Researcher: A phenylalanine on a strand of the target lies at the heart of this site. The target is small ribosomal subunit protein bS16 from Candidatus Woesebacteria, and the binder is a nanobody.

Target: MIKIRLSRLGKRNKPFYRIVAIDESKKREGEPREVLGFWNPVKKEFKINQEKLEDWLKKGAVLNQSVKNLLGK

Starting nanobody: EVKLVESGGGLVQPGGSLRLSCAASGSSFDFVSMGWYRQTPGKQRDLVADIKYLGNTNYGDSVKGRFTISRDNTKNTVYLQMNSLKPEDTAVYYCYGRVGNSPNYWGQGTQVTVSS

Computed backbone of the complex, before any changes:
């Protein structure tokens, strides 16, 4: 099952996130199927490829809770 | 530099309607949420409505059922349809954009006046 989730990067006090489509069987730093965007709360930057996100959702990908909380679905 | 520009405010009779718009320019980034606060003189800003990137909305209690928020992510624009306006809705309405945990960007405000 493909999940849409946040993948945390950056340092302890400087979080930076990628928004990724990833196979749920890849638990940690497994290879994402696709990087859809990023969220940098420190620099106040957010970008997502909405077309690719929608394509993954049409294929049955599921937003995890942290993405639902961030983006609101 | 990011600018948020409100439009659509003005004078309207009780029971009337207005549609506010707020467009973001100068940003290559999207907003996690966009929305509106309002403020009357001498009071704090109160939440009117908020909409997240994928469409989840939140409304202040006093406007539920009368106001509708929407956004167009391709234009970085948020809209507020205000119906059944009351004199108590008179305020300066501020557009905002949020990327972090609280509103990070604010417009200059647009006056809405509901009076006979």
């Amino acid at each position: 099952m493909i999940k849409i989730r946040l993948s945390r990067l950056g340092k302890r006090n400087k979080p930076f996130y990628r928004i990724v489509a990833i196979d749920e069987s890849k638990k940690r730093e497994g290879e994402p199927r696709e990087v859809l965007g990023f969220w940098n709360p420190v620099k106040k930057e957010f970008k997502i490829n909405q077309e690719k996100l929608e394509d993954w959702l049409k294929k049955g990908a599921v937003l995890n809770q942290s993405v639902k909380n961030l983006l609101g679905k | 530099e990011v600018k948020l520009v409100e439009s659509g405010g003005g004078l309207v009779q009780p029971g009337g309607s207005l549609r506010l718009s707020c467009a973001a320019s100068g940003s290559s980034f999207d907003f996690v949420s966009m929305g509106w606060y309002r403020q009357t003189p001498g009071k704090q800003r109160d939440l009117v409505a908020d909409i997240k990137y994928l469409g989840n909305t939140n409304y202040g209690d006093s406007v539920k059922g009368r106001f509708t928020i929407s956004r167009d992510n391709t234009k970085n624009t948020v809209y507020l349809q205000m119906n059944s306006l009351k004199p108590e809705d008179t305020a300066v309405y501020y557009c905002y954009g949020r990327v972090g945990n609280s509103p990070n960007y604010w417009g200059q405000g647009t006056q809405v006046t509901v009076s006979s």

Modeller: That is target F46. Numbering runs sequentially along each chain, without an antibody scheme. Every structure and binding effect here is computed, and none is measured.

Researcher: The first round makes F29S and V32M in the nanobody's CDR1. F29 rests against target F38, E45 and F46, and V32 against target F46 and L70. Is the variant an improvement?

Modeller: Yes, a predicted improvement, and both replacements carry forward. S29 hydrogen-bonds to the backbone of target F46, while M32 adds target W39 to valine's partners. Binder G55 and N56 lose their backbone bonds to target G72. Flexible methionine plausibly suits this hydrophobic patch, but neither replacement is isolated.

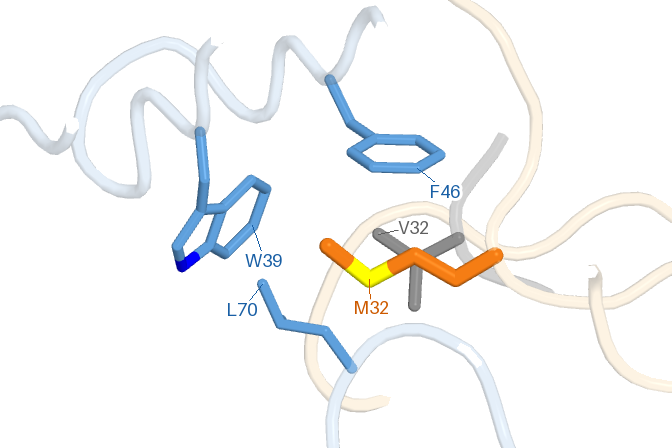
V32M beside target W39, F46 and L70, with the old side chain gray, the new one orange and target residues blue. Throughout, dashed lines are the polar contacts of just the one model drawn; a bond that most other predictions lack is treated as absent in the text.

Researcher: Next come M32V and, in CDR2, Y53Q. Y53 lies against target F46, I48 and L71 and shares a backbone hydrogen bond with L71. True or false: this binds about as well as the best design so far?

Modeller: False; predicted binding is far worse, with no reliable docking. The starting design accommodates valine at 32, so I suspect the loss of tyrosine's ring from its hydrophobic surroundings.

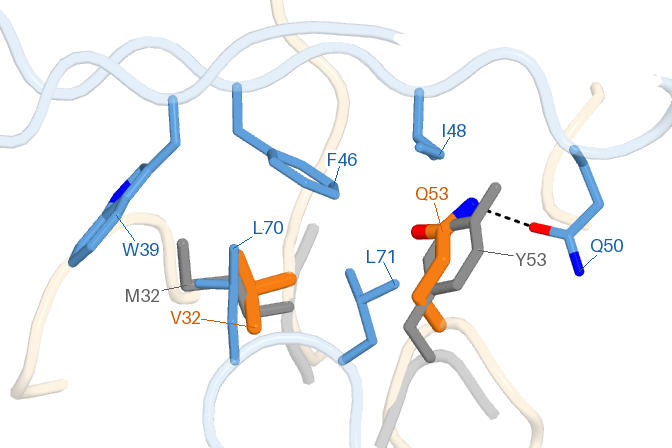
Y53Q and M32V near target W39, F46, I48, L70 and L71.

Researcher: Do F31Y and, in CDR3, G100A improve binding? F31 only grazes target F46, and G100 grazes target W39.

Modeller: No, they make predicted binding much worse and leave the placement uncertain. Such light contacts don't explain it. Either replacement might disturb a loop's shape.

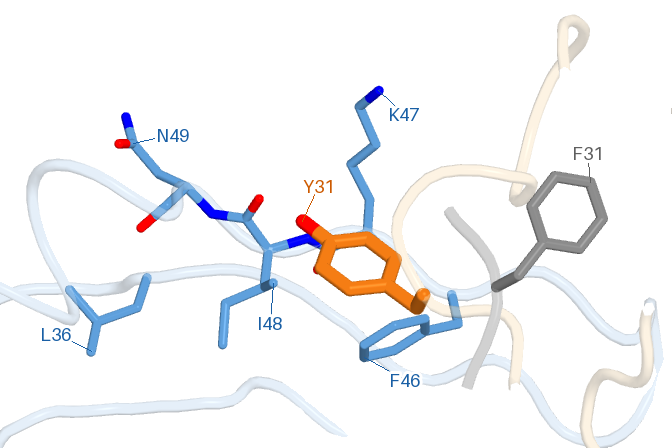
F31Y, laid onto the earlier design's pose, near target F46, K47 and I48.

Researcher: Would you expect S28H with L54Y to loosen the hold? S28 brushes target E45 and K47. L54, in CDR2, touches target L71 and K73 and bonds to L71 through the backbone.

Modeller: No, the predicted hold is about unchanged, so neither is kept. H28 brushes only target K47. Y54 retains leucine's contacts, reaches target L53 and hydrogen-bonds to target E54, and binder N56 bonds to the target G72 backbone. The added contacts bring no evident net gain.

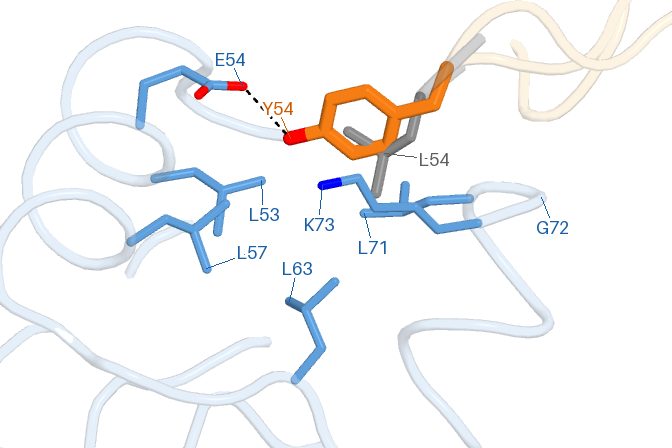
L54Y near target L53, E54, L71 and K73.

Researcher: Now D30Y and Y53S, which removes the ring beside target F46, I48 and L71. D30 sits against target F46 and K47, forms a salt bridge with K47, and hydrogen-bonds to the backbones of F46 and I48. How does the variant compare?

Modeller: It is predicted to bind far more weakly, without a dependable pose. Tyrosine may crowd the target strand, and serine may leave a hollow at 53. Either could be responsible.

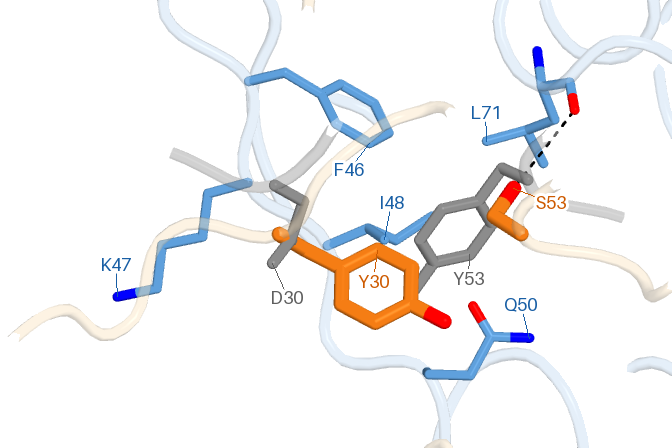
D30Y and Y53S near target F46, K47, I48 and L71.

Researcher: Is F31V alone an improvement, with F31 just skimming target F46?

Modeller: No, it is a large predicted step backward, and no convincing complex emerges. This isolates position 31. I infer that the phenylalanine supports CDR1 itself, a job that small, branched valine may not manage.

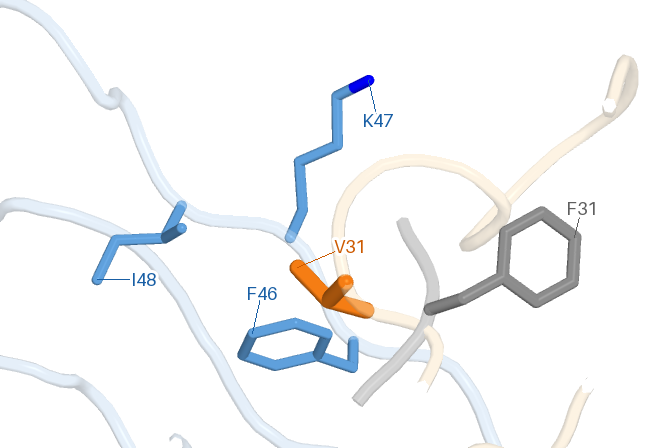
F31V, laid onto the earlier design's pose, near target F46, K47 and I48.

Researcher: K52 in CDR2 leans on target L71 and G72. True or false: K52G binds about as well as the best design so far?

Modeller: False; the model has it binding worse. Glycine hardly reaches those residues. Binder L54 loses its backbone bond to target L71, although binder Y53 gains a bond to the target I48 backbone. Lysine's long side chain probably supplies packing and steadies the loop.

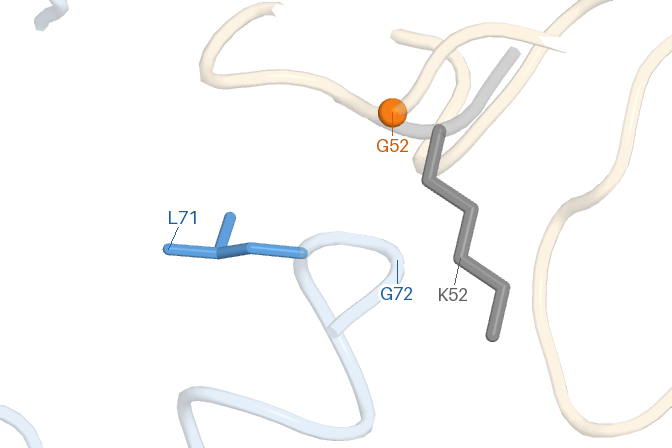
K52G beside target L71 and G72.

Researcher: Do G100K and N104D, both in CDR3, improve binding? The old residues lightly touch target W39 and K44, respectively.

Modeller: No, they make predicted binding worse. Neither new residue keeps a steady contact, so aspartate finds no lasting salt bridge with target K44. Binder V99 loses contact with target E45, which binder S28 now hydrogen-bonds. CDR3 may have shifted.

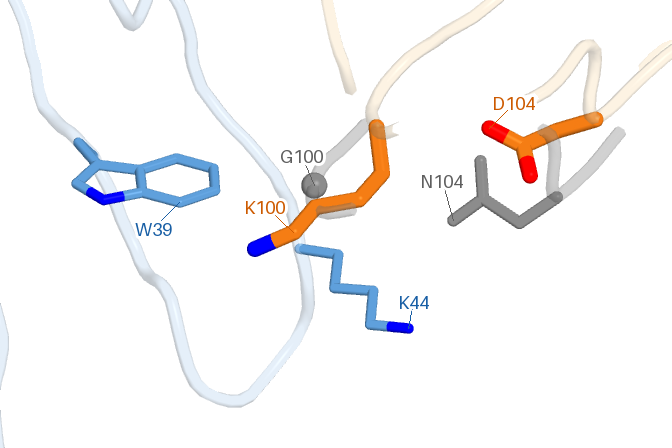
G100K and N104D near target W39 and K44.

Researcher: Would you expect M32Y with Y53L to loosen the hold? M32 contacts target W39, F46 and L70, and Y53 contacts target F46, I48 and L71.

Modeller: Yes, the predicted hold loosens greatly, and the docking is unreliable. Both positions retain hydrophobic bulk, so shape may matter. A rigid ring might not fit at 32, or leucine might not fill in for one at 53.

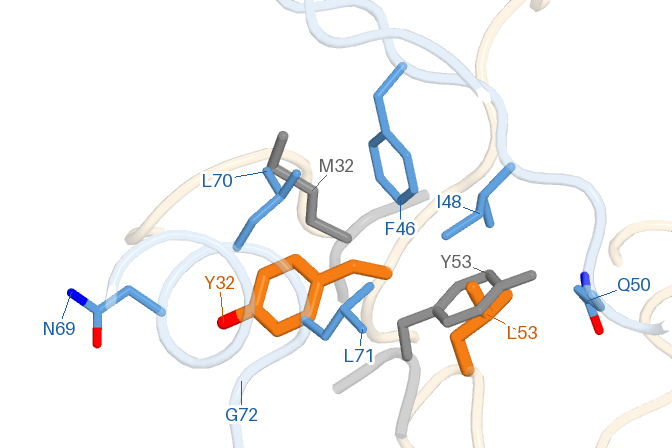
Y53L and M32Y near target F46, I48, L70 and L71.

Researcher: S29 hydrogen-bonds to the backbone of target F46. Describe how S29I binds compared with the best design so far.

Modeller: Far more weakly in the prediction, with no trustworthy placement. Isoleucine lacks serine's hydroxyl, but so does the starting phenylalanine, which docks. Branching next to the backbone may be the difficulty.

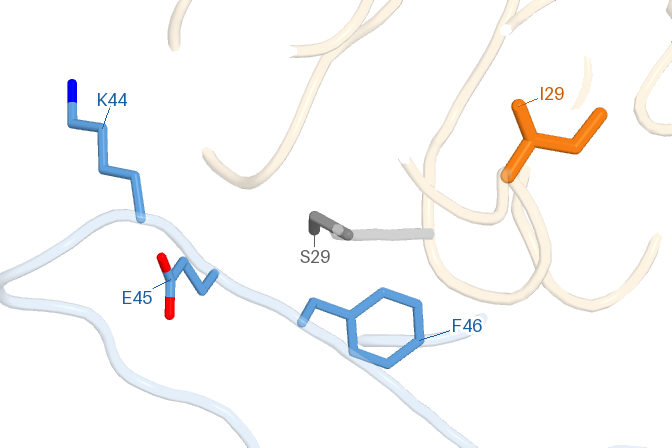
S29I, laid onto the earlier design's pose, near target K44, E45 and F46.

Researcher: Is G100L an improvement? The glycine makes only faint contact with target W39.

Modeller: No, it is a predicted step backward. Leucine does settle against target W39, but target E45 again loses binder V99 and bonds to binder S28. Seeing the same shift with lysine and leucine suggests that glycine lets CDR3 adopt a better shape.

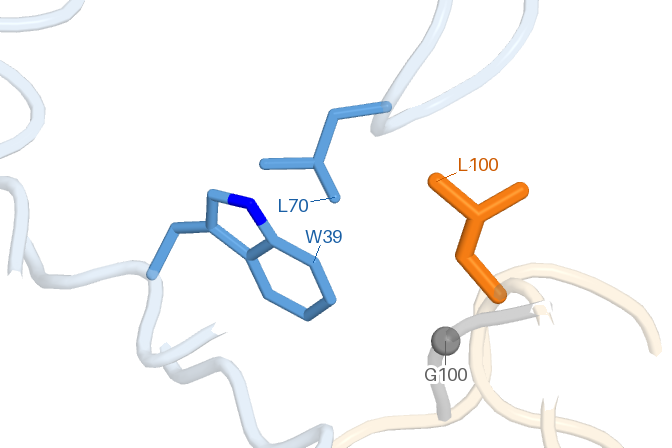
G100L beside target W39 and L70.

Researcher: M32V shortens the side chain touching target W39, F46 and L70, and S33P replaces a CDR1 residue with no steady target contact. True or false: the pair leaves binding about equal?

Modeller: False; computed binding is far worse, and the pose is unresolved. Proline restricts the backbone and removes its amide hydrogen, which could distort CDR1. Losing methionine may contribute too.

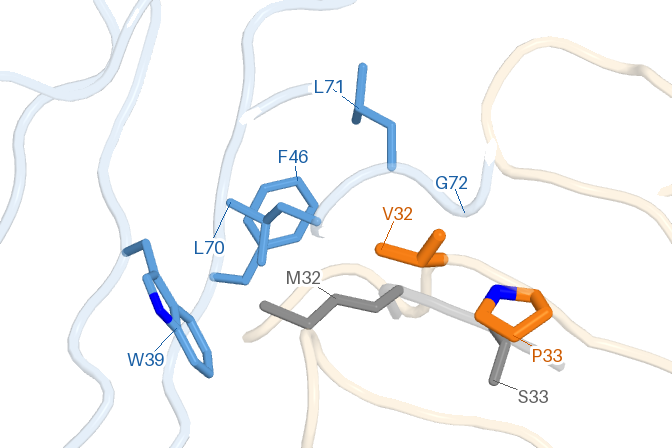
M32V and S33P near target W39, F46 and L70.

Researcher: Do S29R and L54A improve binding? S29 bonds to the target F46 backbone, while L54 touches target L71 and K73 and shares a backbone bond with L71.

Modeller: Yes, in the prediction, and this becomes the best design so far. R29 trades serine's bond for packing and a salt bridge with target E45. A54 preserves leucine's contacts, and binder N56 bonds to the target G72 backbone. The charge pairing is a plausible gain, but this round cannot divide the credit.

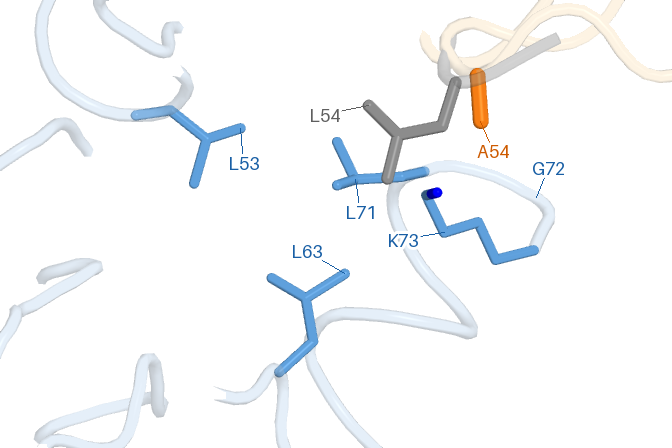
L54A near target L53, L71, G72 and K73.

Researcher: Would you expect F31N with N104V to loosen the hold? F31 and N104 have marginal contact with target F46 and K44, respectively.

Modeller: Yes, the modelled hold loosens sharply, leaving no credible pose. That fits a structural role for F31, though N104V could share the blame.

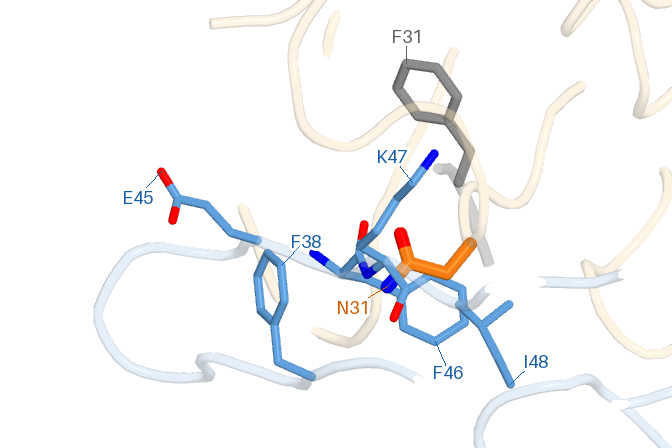
F31N, laid onto the earlier design's pose, near target F38, E45, F46 and K47.

Researcher: A54 touches target L71 and K73 and makes the backbone bond to L71. How does A54L compare with the best design so far?

Modeller: It is predicted to bind more weakly. Leucine touches the same residues but loses the backbone bond, while binder framework residue N73 meets target Q50. So alanine helps in this background, perhaps by letting the backbones align. Size alone is an incomplete explanation, since leucine and tyrosine make that bond in earlier designs.

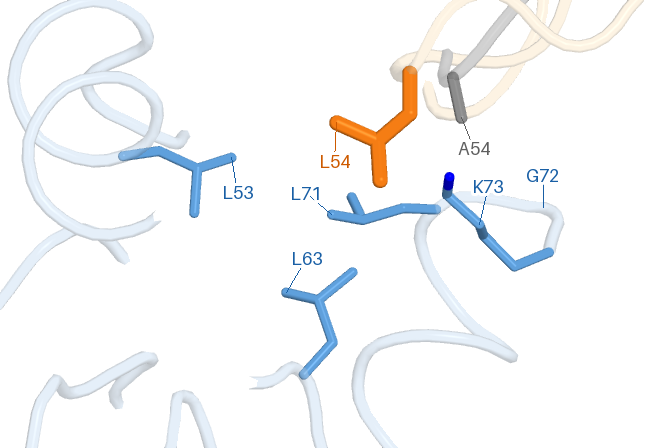
A54L near target L53, L71, G72 and K73.

Researcher: Is D30S an improvement? D30 has the salt bridge with target K47, packing against target F46 and K47, and bonds to the target F46 and I48 backbones.

Modeller: Yes, a predicted improvement, and it is kept. Serine gives up the salt bridge but preserves the rest. Binder N73 meets target Q50, as it also does in the weaker A54L variant, so the contacts don't explain the gain. Perhaps a small neutral residue costs less to bury against the strand.

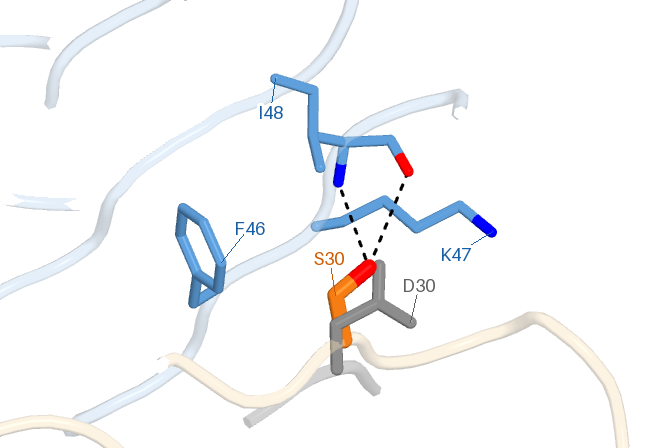
D30S beside target F46, K47 and I48.

Researcher: Which design is best overall?

Modeller: The one carrying F29R, D30S, V32M and L54A relative to the start. Its predicted binding is far better, and its interface is modelled with confidence.

Final nanobody: EVKLVESGGGLVQPGGSLRLSCAASGSSRSFMSMGWYRQTPGKQRDLVADIKYAGNTNYGDSVKGRFTISRDNTKNTVYLQMNSLKPEDTAVYYCYGRVGNSPNYWGQGTQVTVSS

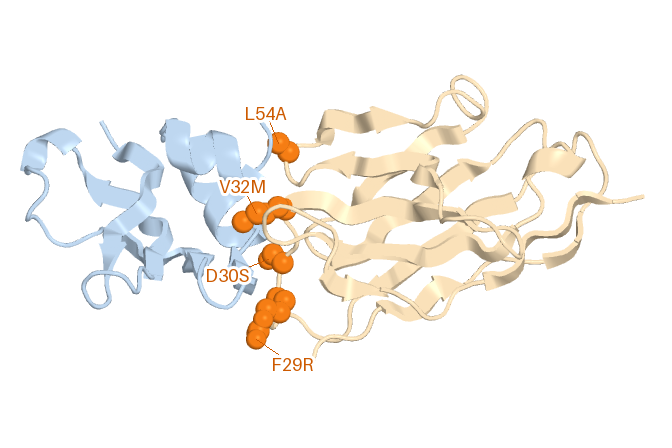
The whole final complex, with the target pale blue, the binder pale orange and side chains that differ from the start as orange spheres.

Researcher: What does this target want from a binder?

Modeller: The predictions favor backbone pairing with target F46 and L71, surrounded by well-fitted hydrophobic side chains. In binder CDR1, they favor arginine at 29 facing target E45, small polar serine at 30 along the strand, and methionine at 32 against target W39, F46 and L70. In CDR2, they favor lysine at 52 by target G72, tyrosine at 53 against target I48, Q50 and L71, and alanine at 54. Binder V99 covers target W39 and K44 through F46. The support for R29, M32 and Y53 comes from paired replacements, so it is less direct.

The predictions also favor keeping binder F31 and G100, despite their slight contact with the target. They argue against isoleucine at 29, glycine at 52 and, less certainly, tyrosine at 30 or proline at 33.